Nanobody variants against a SpoIIAA-like protein from Cytophagales

The starting design is a nanobody (VHH) that sits against a hydrophobic helix face and a neighbouring loop of its target, a SpoIIAA-like protein from Cytophagales. All structures and outcomes here are computed predictions, plausible but untested by experiment.

Target sequence: MNSPVNRLFLENAVGRVEEDVHGFIRLQYHPGPRNSNSWQALMQHAKELLARQGRGLMLIDQQRMAPFKPAEQTWLLEQWLPSAIVDGGYRYGAILQAHDVFARLAMDTVRTQARDLHLTYRYFTDEAAAVAWLLAQYKA

Starting design: EVQLVESGGGLVQPGRSLTLSCAASGFTSPIDGAGWYRQAPGKQRELVAAIYLEATQYADSVKGRFTISRDNAKNSIYLQMNSLRPEDTALYYCAAEGDDDDNLYWGQGTQVTVSS

Modelled complex:
Amino acid sequence: MNSPVNRLFLENAVGRVEEDVHGFIRLQYHPGPRNSNSWQALMQHAKELLARQGRGLMLIDQQRMAPFKPAEQTWLLEQWLPSAIVDGGYRYGAILQAHDVFARLAMDTVRTQARDLHLTYRYFTDEAAAVAWLLAQYKA
Amino acid sequence: EVQLVESGGGLVQPGRSLTLSCAASGFTSPIDGAGWYRQAPGKQRELVAAIYLEATQYADSVKGRFTISRDNAKNSIYLQMNSLRPEDTALYYCAAEGDDDDNLYWGQGTQVTVSS
């Protein structure tokens, strides 16, 4: 039976998620408001890729991202992050910071409220630094 | 029609305080994000303070002196400016975005002049 697990990427109006050749999951947000069904499909695929790769590493490119709305922040904190950690093995997220100040504030709210989860976020403005940091986490 | 109208600017002596207000109308959704920006003559416009839901950020030059706040019931955004300095002299703009698009809406600006 063919399944979504055989796809190494998904792209829709909200963004693109794929397994990077260096052994982490790359999530890139497209600009603009997000349809919730499309966003949740993208995030579900990210969780599936995390589970398949098994390293718990994700690079999250938020550079062009619109701010997370209140309902989106709630869904991330109460639904997606807990399941990504338990089912996907998500452990380390390197964030390429948004250009939009409101997007940065929204993400920092999520990060702060996620502080008790078994997950470490770190912000970067340089992708090479973000990738180096991510790869360093798995070498243990 | 979306409108942002600033008020509260003026000429003040160094060390004094001003409160800027920004009245918003015509938004179809609650304002999630808003900010105050300023532009001094010959300089680029810079962010002074931003608020998104409950989270805030300030330019280093104003931390501890300025406070952004909002009143959702009045659909208004405020900037409390304390311990004003001559370098705070600028045209101050309110900006806001709603949750139904990612556009940033701007007011026309209110002048703040800090001088003896």
């Amino acid at each position: 039976m063919n399944s979504p697990v055989n796809r190494l990427f998904l792209e829709n109006a909200v963004g693109r998620v794929e397994e990077d050749v260096h052994g982490f999951i790359r999530l890139q947000y497209h600009p603009g408001p997000r349809n919730s069904n499309s966003w949740q499909a993208l995030m579900q695929h990210a969780k599936e890729l995390l589970a398949r790769q098994g390293r718990g590493l994700m690079l999250i490119d938020q550079q062009r991202m619109a701010p997370f709305k209140p309902a989106e922040q709630t869904w991330l904190l109460e639904q997606w992050l807990p399941s990504a950690i338990v089912d996907g093995g998500y452990r380390y997220g390197a964030i390429l910071q948004a250009h939009d100040v409101f997007a940065r504030l929204a993400m920092d709210t999520v990060r702060t409220q996620a502080r008790d989860l078994h997950l470490t976020y770190r912000y970067f403005t340089d992708e090479a630094a973000a990738v180096a940091w991510l790869l360093a986490q798995y070498k243990a | 029609e979306v409108q942002l109208v600033e008020s509260g600017g003026g000429l003040v002596q160094p060390g004094r305080s001003l409160t800027l207000s920004c009245a918003a109308s015509g938004f179809t959704s609650p304002i999630d994000g808003a900010g105050w920006y300023r532009q001094a003559p010959g300089k680029q416009r810079e962010l002074v303070a931003a608020i998104y839901l409950e989270a805030t950020q300030y330019a280093d030059s104003v931390k501890g002196r300025f406070t952004i706040s909002r009143d959702n019931a009045k659909n208004s955004i405020y900037l409390q400016m304390n311990s004003l300095r001559p370098e705070d002299t600028a045209l101050y703009y309110c900006a806001a975005e709603g949750d139904d698009d990612d556009n940033l809406y701007w007011g026309q600006g209110t002048q703040v002049t800090v001088s003896s």

Numbering runs sequentially along each chain and follows no antibody scheme. Target residues are always marked as such, and all others belong to the binder.

In CDR2, Y52 lies against target P67, F68, F102, L105 and A106, and hydrogen bonds to the backbone of target F68. Nearby, A50 and framework L47 meet target V101, L53 meets target P70, and A55 meets target L105. From CDR3, E97 and L104 rest against target F102, with E97 also close to the like charge of target D100.

1. Y52H with T56L, both in CDR2, is predicted to bind far worse than the start. Y52 spans the target's loop and helix, whereas T56 only grazes target L105. The variant cannot be placed reliably, so its contacts are unknown. Histidine is shorter and more polar than tyrosine and may fail to bridge that gap, although the two substitutions are not separated.

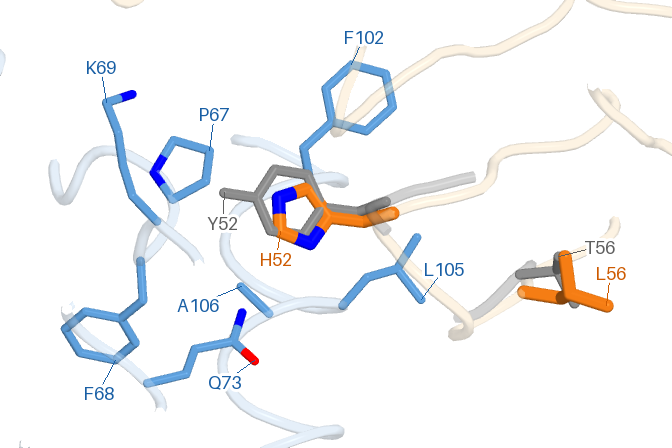
Y52H and T56L, with old side chains in gray, new ones in orange, and target residues, including P67, F68, F102 and L105, in blue. Each close-up shows one of several predicted models, with close polar atoms joined by dashes; the text counts only contacts that most of the models share.

2. With Y52V and L53M, predicted affinity decreases sharply from the start. L53 originally covers target P70 beside the tyrosine, and no dependable binding geometry emerges for the variant. Methionine keeps a hydrophobic chain at 53, so the likelier cause is valine, which has neither the ring nor the hydroxyl of Y52.

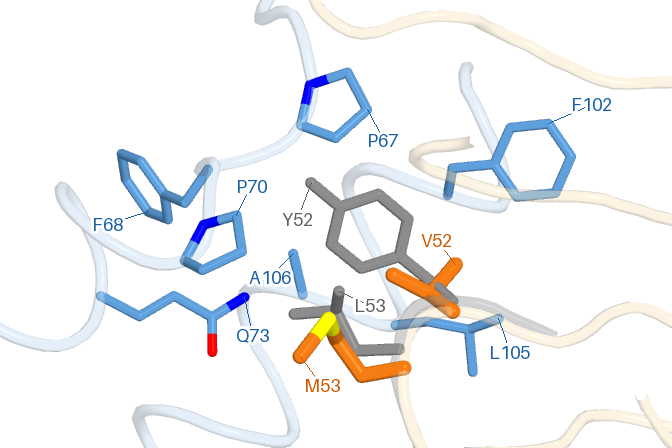
Y52V and L53M laid onto the earlier design's pose, near target F68, P70, F102 and L105.

3. Y52I is paired with D101E in CDR3, and the modelled interface deteriorates severely. D101 only brushes target P33, and glutamate preserves its charge. The variant's position on the target is uncertain, but the result suggests that hydrophobicity alone cannot replace tyrosine at 52.

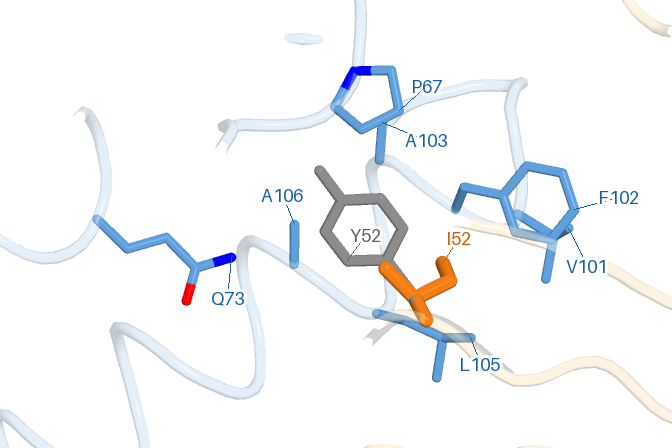
Y52I laid onto the earlier design's pose, among target P67, F102, L105 and A106.

4. D32Q in CDR1 leaves predicted affinity about the same. Aspartate skims target K69 and P70, while the longer glutamine settles against that proline. The closer contact brings no evident benefit, and the start remains the running best.

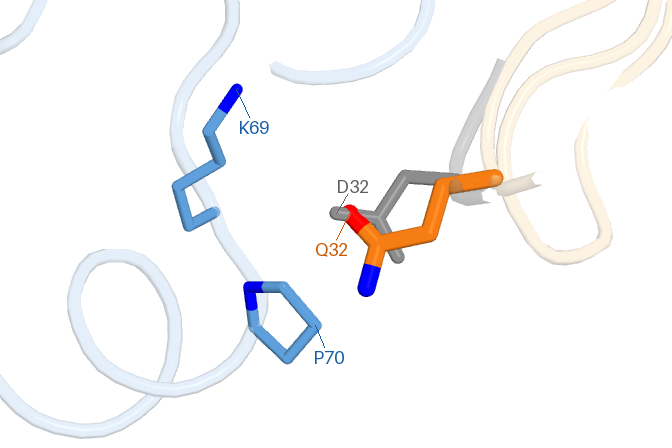
D32Q beside target K69 and P70.

5. Under L53G and D99Q, the modelled interface holds about level, and neither substitution is kept. Glycine gives up the leucine's contact with target P70. In CDR3, position 99 goes from no consistent contact to a light touch on target K69, and E97 gains contact with target P67. Either L53 contributes little or these gains offset its loss.

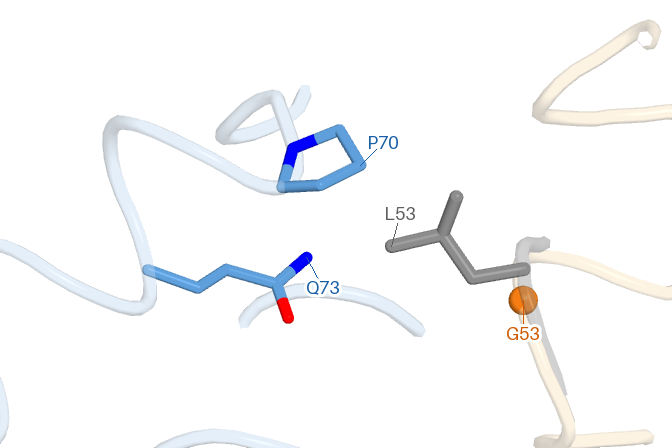
L53G beside target P70 and Q73.

6. D32T with Q57A is predicted to bind better, and this variant becomes the running best. T32 loses the faint contacts of aspartate with target K69 and P70. In CDR2, Q57 only skims target V101, R104 and L105, whereas A57 sits snugly against target L105. A methyl group plausibly suits that leucine better than a long polar chain does, though either substitution could supply the gain.

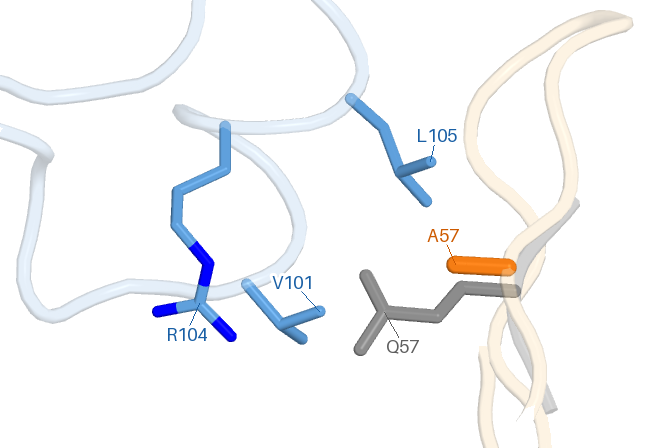
Q57A near target V101, R104 and L105.

7. Adding A50W and Y52I to the running best decreases predicted affinity greatly. Beforehand, A50 fits against target V101 and Y52 bonds to the backbone of target F68; afterwards, no reliable complex is predicted. Y52I also features in the loss in variant 3, so any extra harm from crowding by tryptophan cannot be judged.

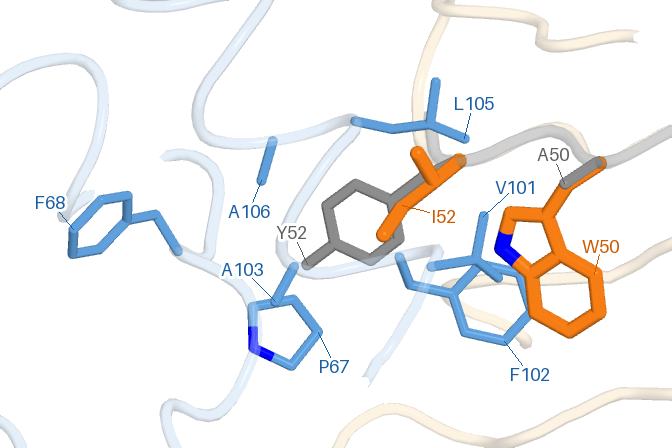
A50W and Y52I laid onto the earlier design's pose, near target F68, V101, F102 and L105.

8. The CDR1 pair G33H and A34W is predicted to bind much worse. Both original residues are tiny and lie just within reach of target F102. The variant has no trustworthy placement. Two rings may overfill the space near that phenylalanine or distort CDR1 itself.

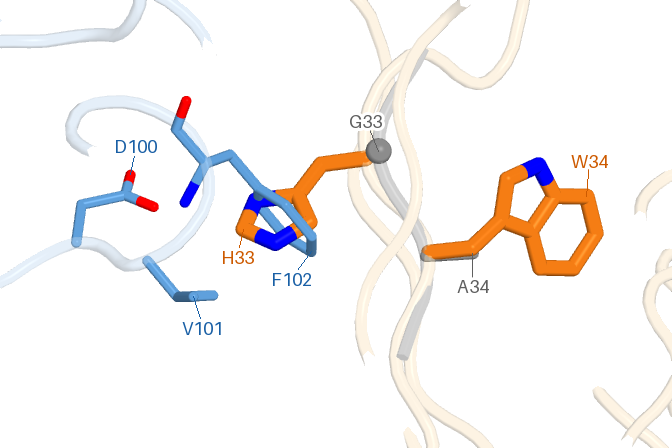
G33H and A34W laid onto the earlier design's pose, near target D100, V101 and F102.

9. D102F in the binder's CDR3 makes no appreciable difference to predicted affinity and is not carried forward. The aspartate lightly touches target G32, P33 and A66, while the new ring lies against target P33, A66 and P67. The contacts do not explain why this added packing yields nothing.

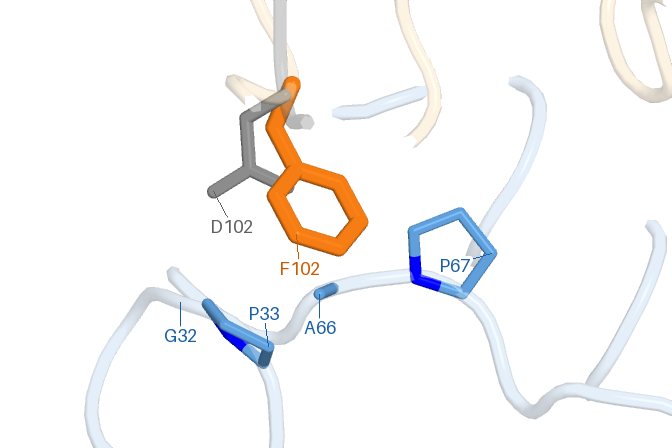
Binder D102F beside target G32, P33, A66 and P67.

10. With T56Y and E97N, the modelled interface deteriorates markedly. Position 56 still only grazes target L105. Asparagine removes the charge near target D100 but retains little of the contact with target F102. New contacts, from A50 to target F102 and a salt bridge from D102 to target K69, do not compensate. The shorter chain at 97 may be responsible, as may tyrosine at 56.

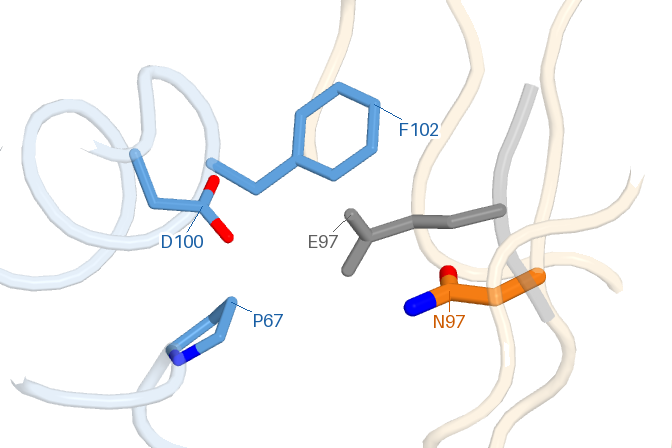
E97N near target P67, D100 and F102.

11. G33M together with A50F lowers predicted affinity steeply. G33 sits at the edge of target F102 and A50 against target V101, and their replacements leave the binding geometry unresolved. As in variants 7 and 8, large side chains replace small ones facing the helix, which may prevent a close approach.

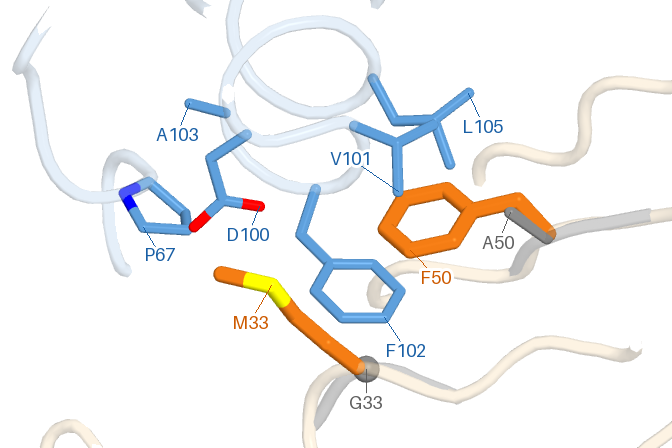
G33M and A50F laid onto the earlier design's pose, near target V101, F102 and L105.

12. E97Q alone increases predicted affinity and joins the running best. Glutamine has about the length of glutamate and keeps the contact with target F102, but places no negative charge beside target D100. Relief of that repulsion is the likely benefit. Asparagine in variant 10 is also neutral, which hints that reach matters too.

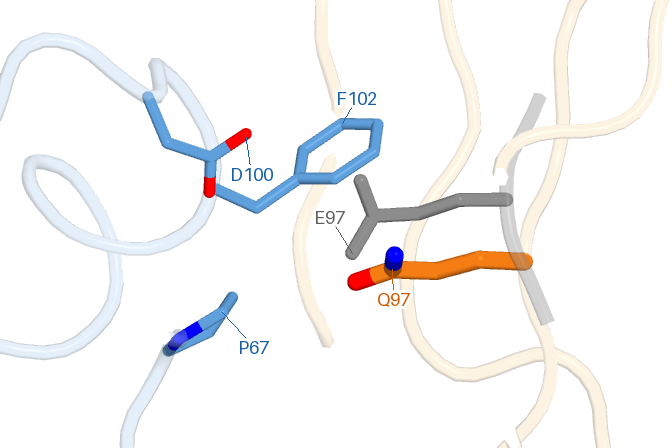
E97Q near target P67, D100 and F102.

13. With Q97M and D99E, the modelled interface improves, and both are carried forward. Methionine keeps the contact with target F102 and extends to target P67. E99 rests against target P70, where aspartate only brushes target K69 and P70. Elsewhere, T32 now meets target P70 and A50 reaches target F102. A flexible nonpolar chain seems well suited between proline and phenylalanine, but the gain belongs to the pair.

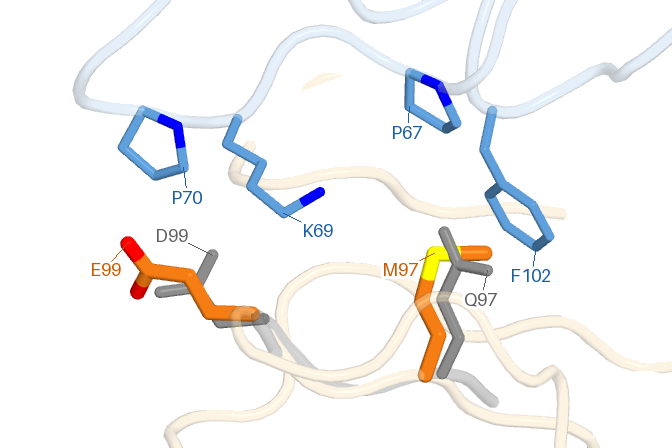
Q97M and D99E near target P67, K69, P70 and F102.

14. The variant carrying A50I and M97I is predicted to bind far worse than this running best. A50 contacts target V101 and F102, and M97 contacts target P67 and F102, but the new side chains cannot be located with confidence. Both positions stay hydrophobic, so shape is the probable problem: branched isoleucine is bulkier than alanine and shorter than methionine.

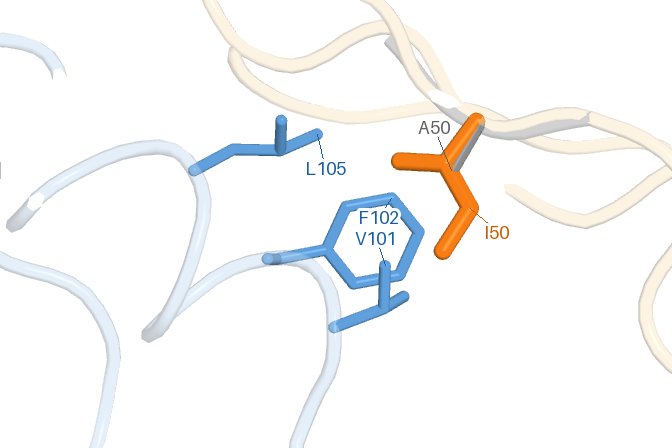
A50I laid onto the earlier design's pose, near target V101, F102 and L105.

15. Y52W plus A57Y brings a large decrease in predicted affinity. Tryptophan still contacts target P67, F102, L105 and A106 and adds target K69, but loses both the packing and the hydrogen bond with target F68. Y57 keeps target L105 and adds target V101, while A50 and M97 both come away from target F102. The larger rings may prop the interface open.

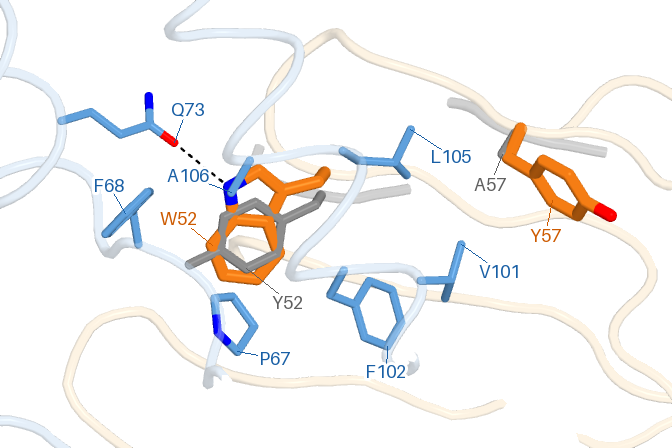
Y52W and A57Y among target P67, F68, V101, F102 and L105.

16. After G35L in CDR1, the modelled interface deteriorates substantially. Leucine presses against target F102, which glycine scarcely reaches. However, T32 loses target P70, A50 loses target F102, and A57 loses target L105. This lone substitution gives the clearest sign that added bulk can gain a local contact while displacing the surrounding interface.

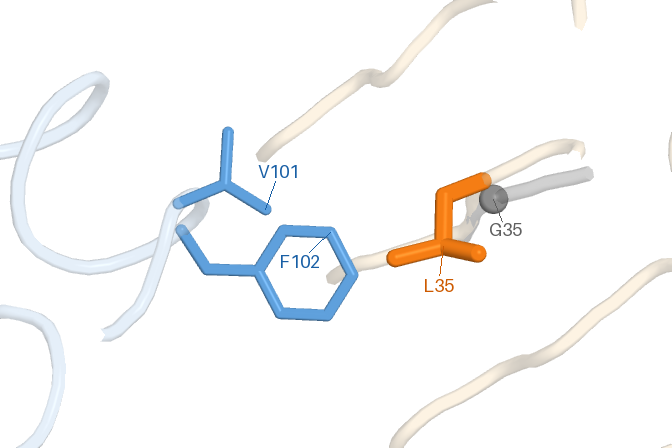
G35L beside target V101 and F102.

17. A55S and T56D together are predicted to bind much worse. Serine keeps the alanine's contact with target L105 and adds a hydrogen bond to target T109. Position 56 stays at the fringe of target L105, and A57 loses its hold on that residue. Placing a hydroxyl and a charge beside a hydrophobic surface may cost more than the hydrogen bond returns.

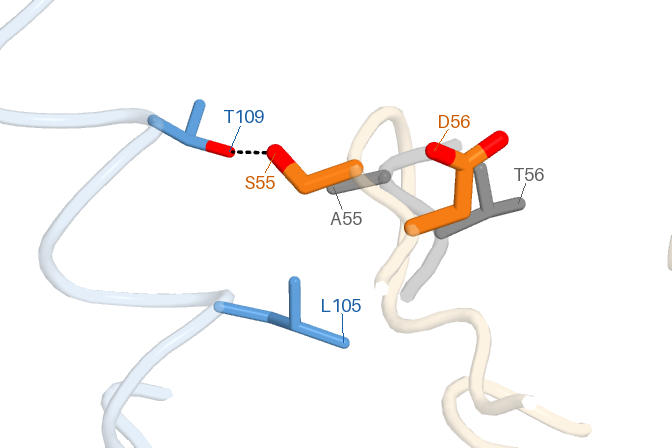
A55S and T56D near target L105 and T109.

18. With A50T and the CDR3 substitution L104K, predicted affinity decreases strongly. Threonine keeps target V101 but trades target F102 for target L105, while lysine, like leucine, lies against target F102. T32 loses target P70 and A57 loses target L105. Branching at 50 or a charge beside the hydrophobic patch could each shift the binder.

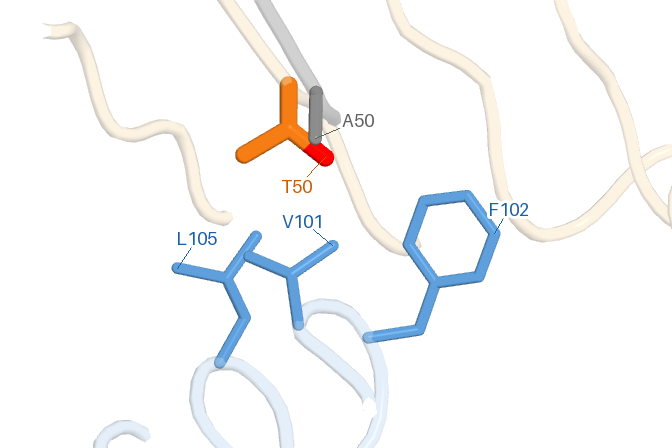
A50T near target V101, F102 and L105.

The best design overall is variant 13, which carries D32T, Q57A, E97M and D99E and is predicted to bind far better than the start.

Final design: EVQLVESGGGLVQPGRSLTLSCAASGFTSPITGAGWYRQAPGKQRELVAAIYLEATAYADSVKGRFTISRDNAKNSIYLQMNSLRPEDTALYYCAAMGEDDDNLYWGQGTQVTVSS

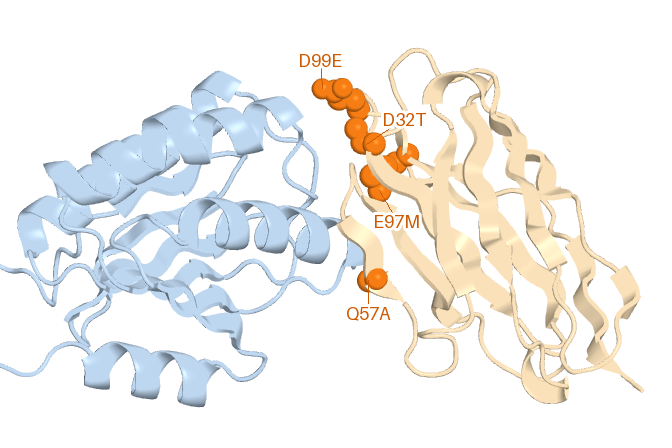
The final complex, with the target in pale blue, the binder in pale orange, and side chains that differ from the start as orange spheres.

The predictions favor a close, largely nonpolar fit over target V101, F102 and L105, with tyrosine at 52 linking that helix to the backbone of target F68. Every variant that replaces Y52 fares far worse, although each also carries another substitution. Around it, they favor small residues: glycine at 33 and 35, and alanine at 34, 50, 55 and 57. Position 97 does best with an uncharged chain, such as glutamine or methionine, long enough to reach target F102 without repelling target D100. L47 and L104 complete the hydrophobic cover.

The rim appears more tolerant. In the final design, T32, L53 and E99 surround target P70, and D102 meets target P33 and forms a salt bridge with target K69, yet several substitutions at these positions leave predicted affinity about unchanged. The predictions argue against added bulk facing the helix and, less certainly, against new charges beside it or replacing T56, which changes only in pairs that fare far worse. An extra contact is worth little here if it pulls the neighbouring residues off the target.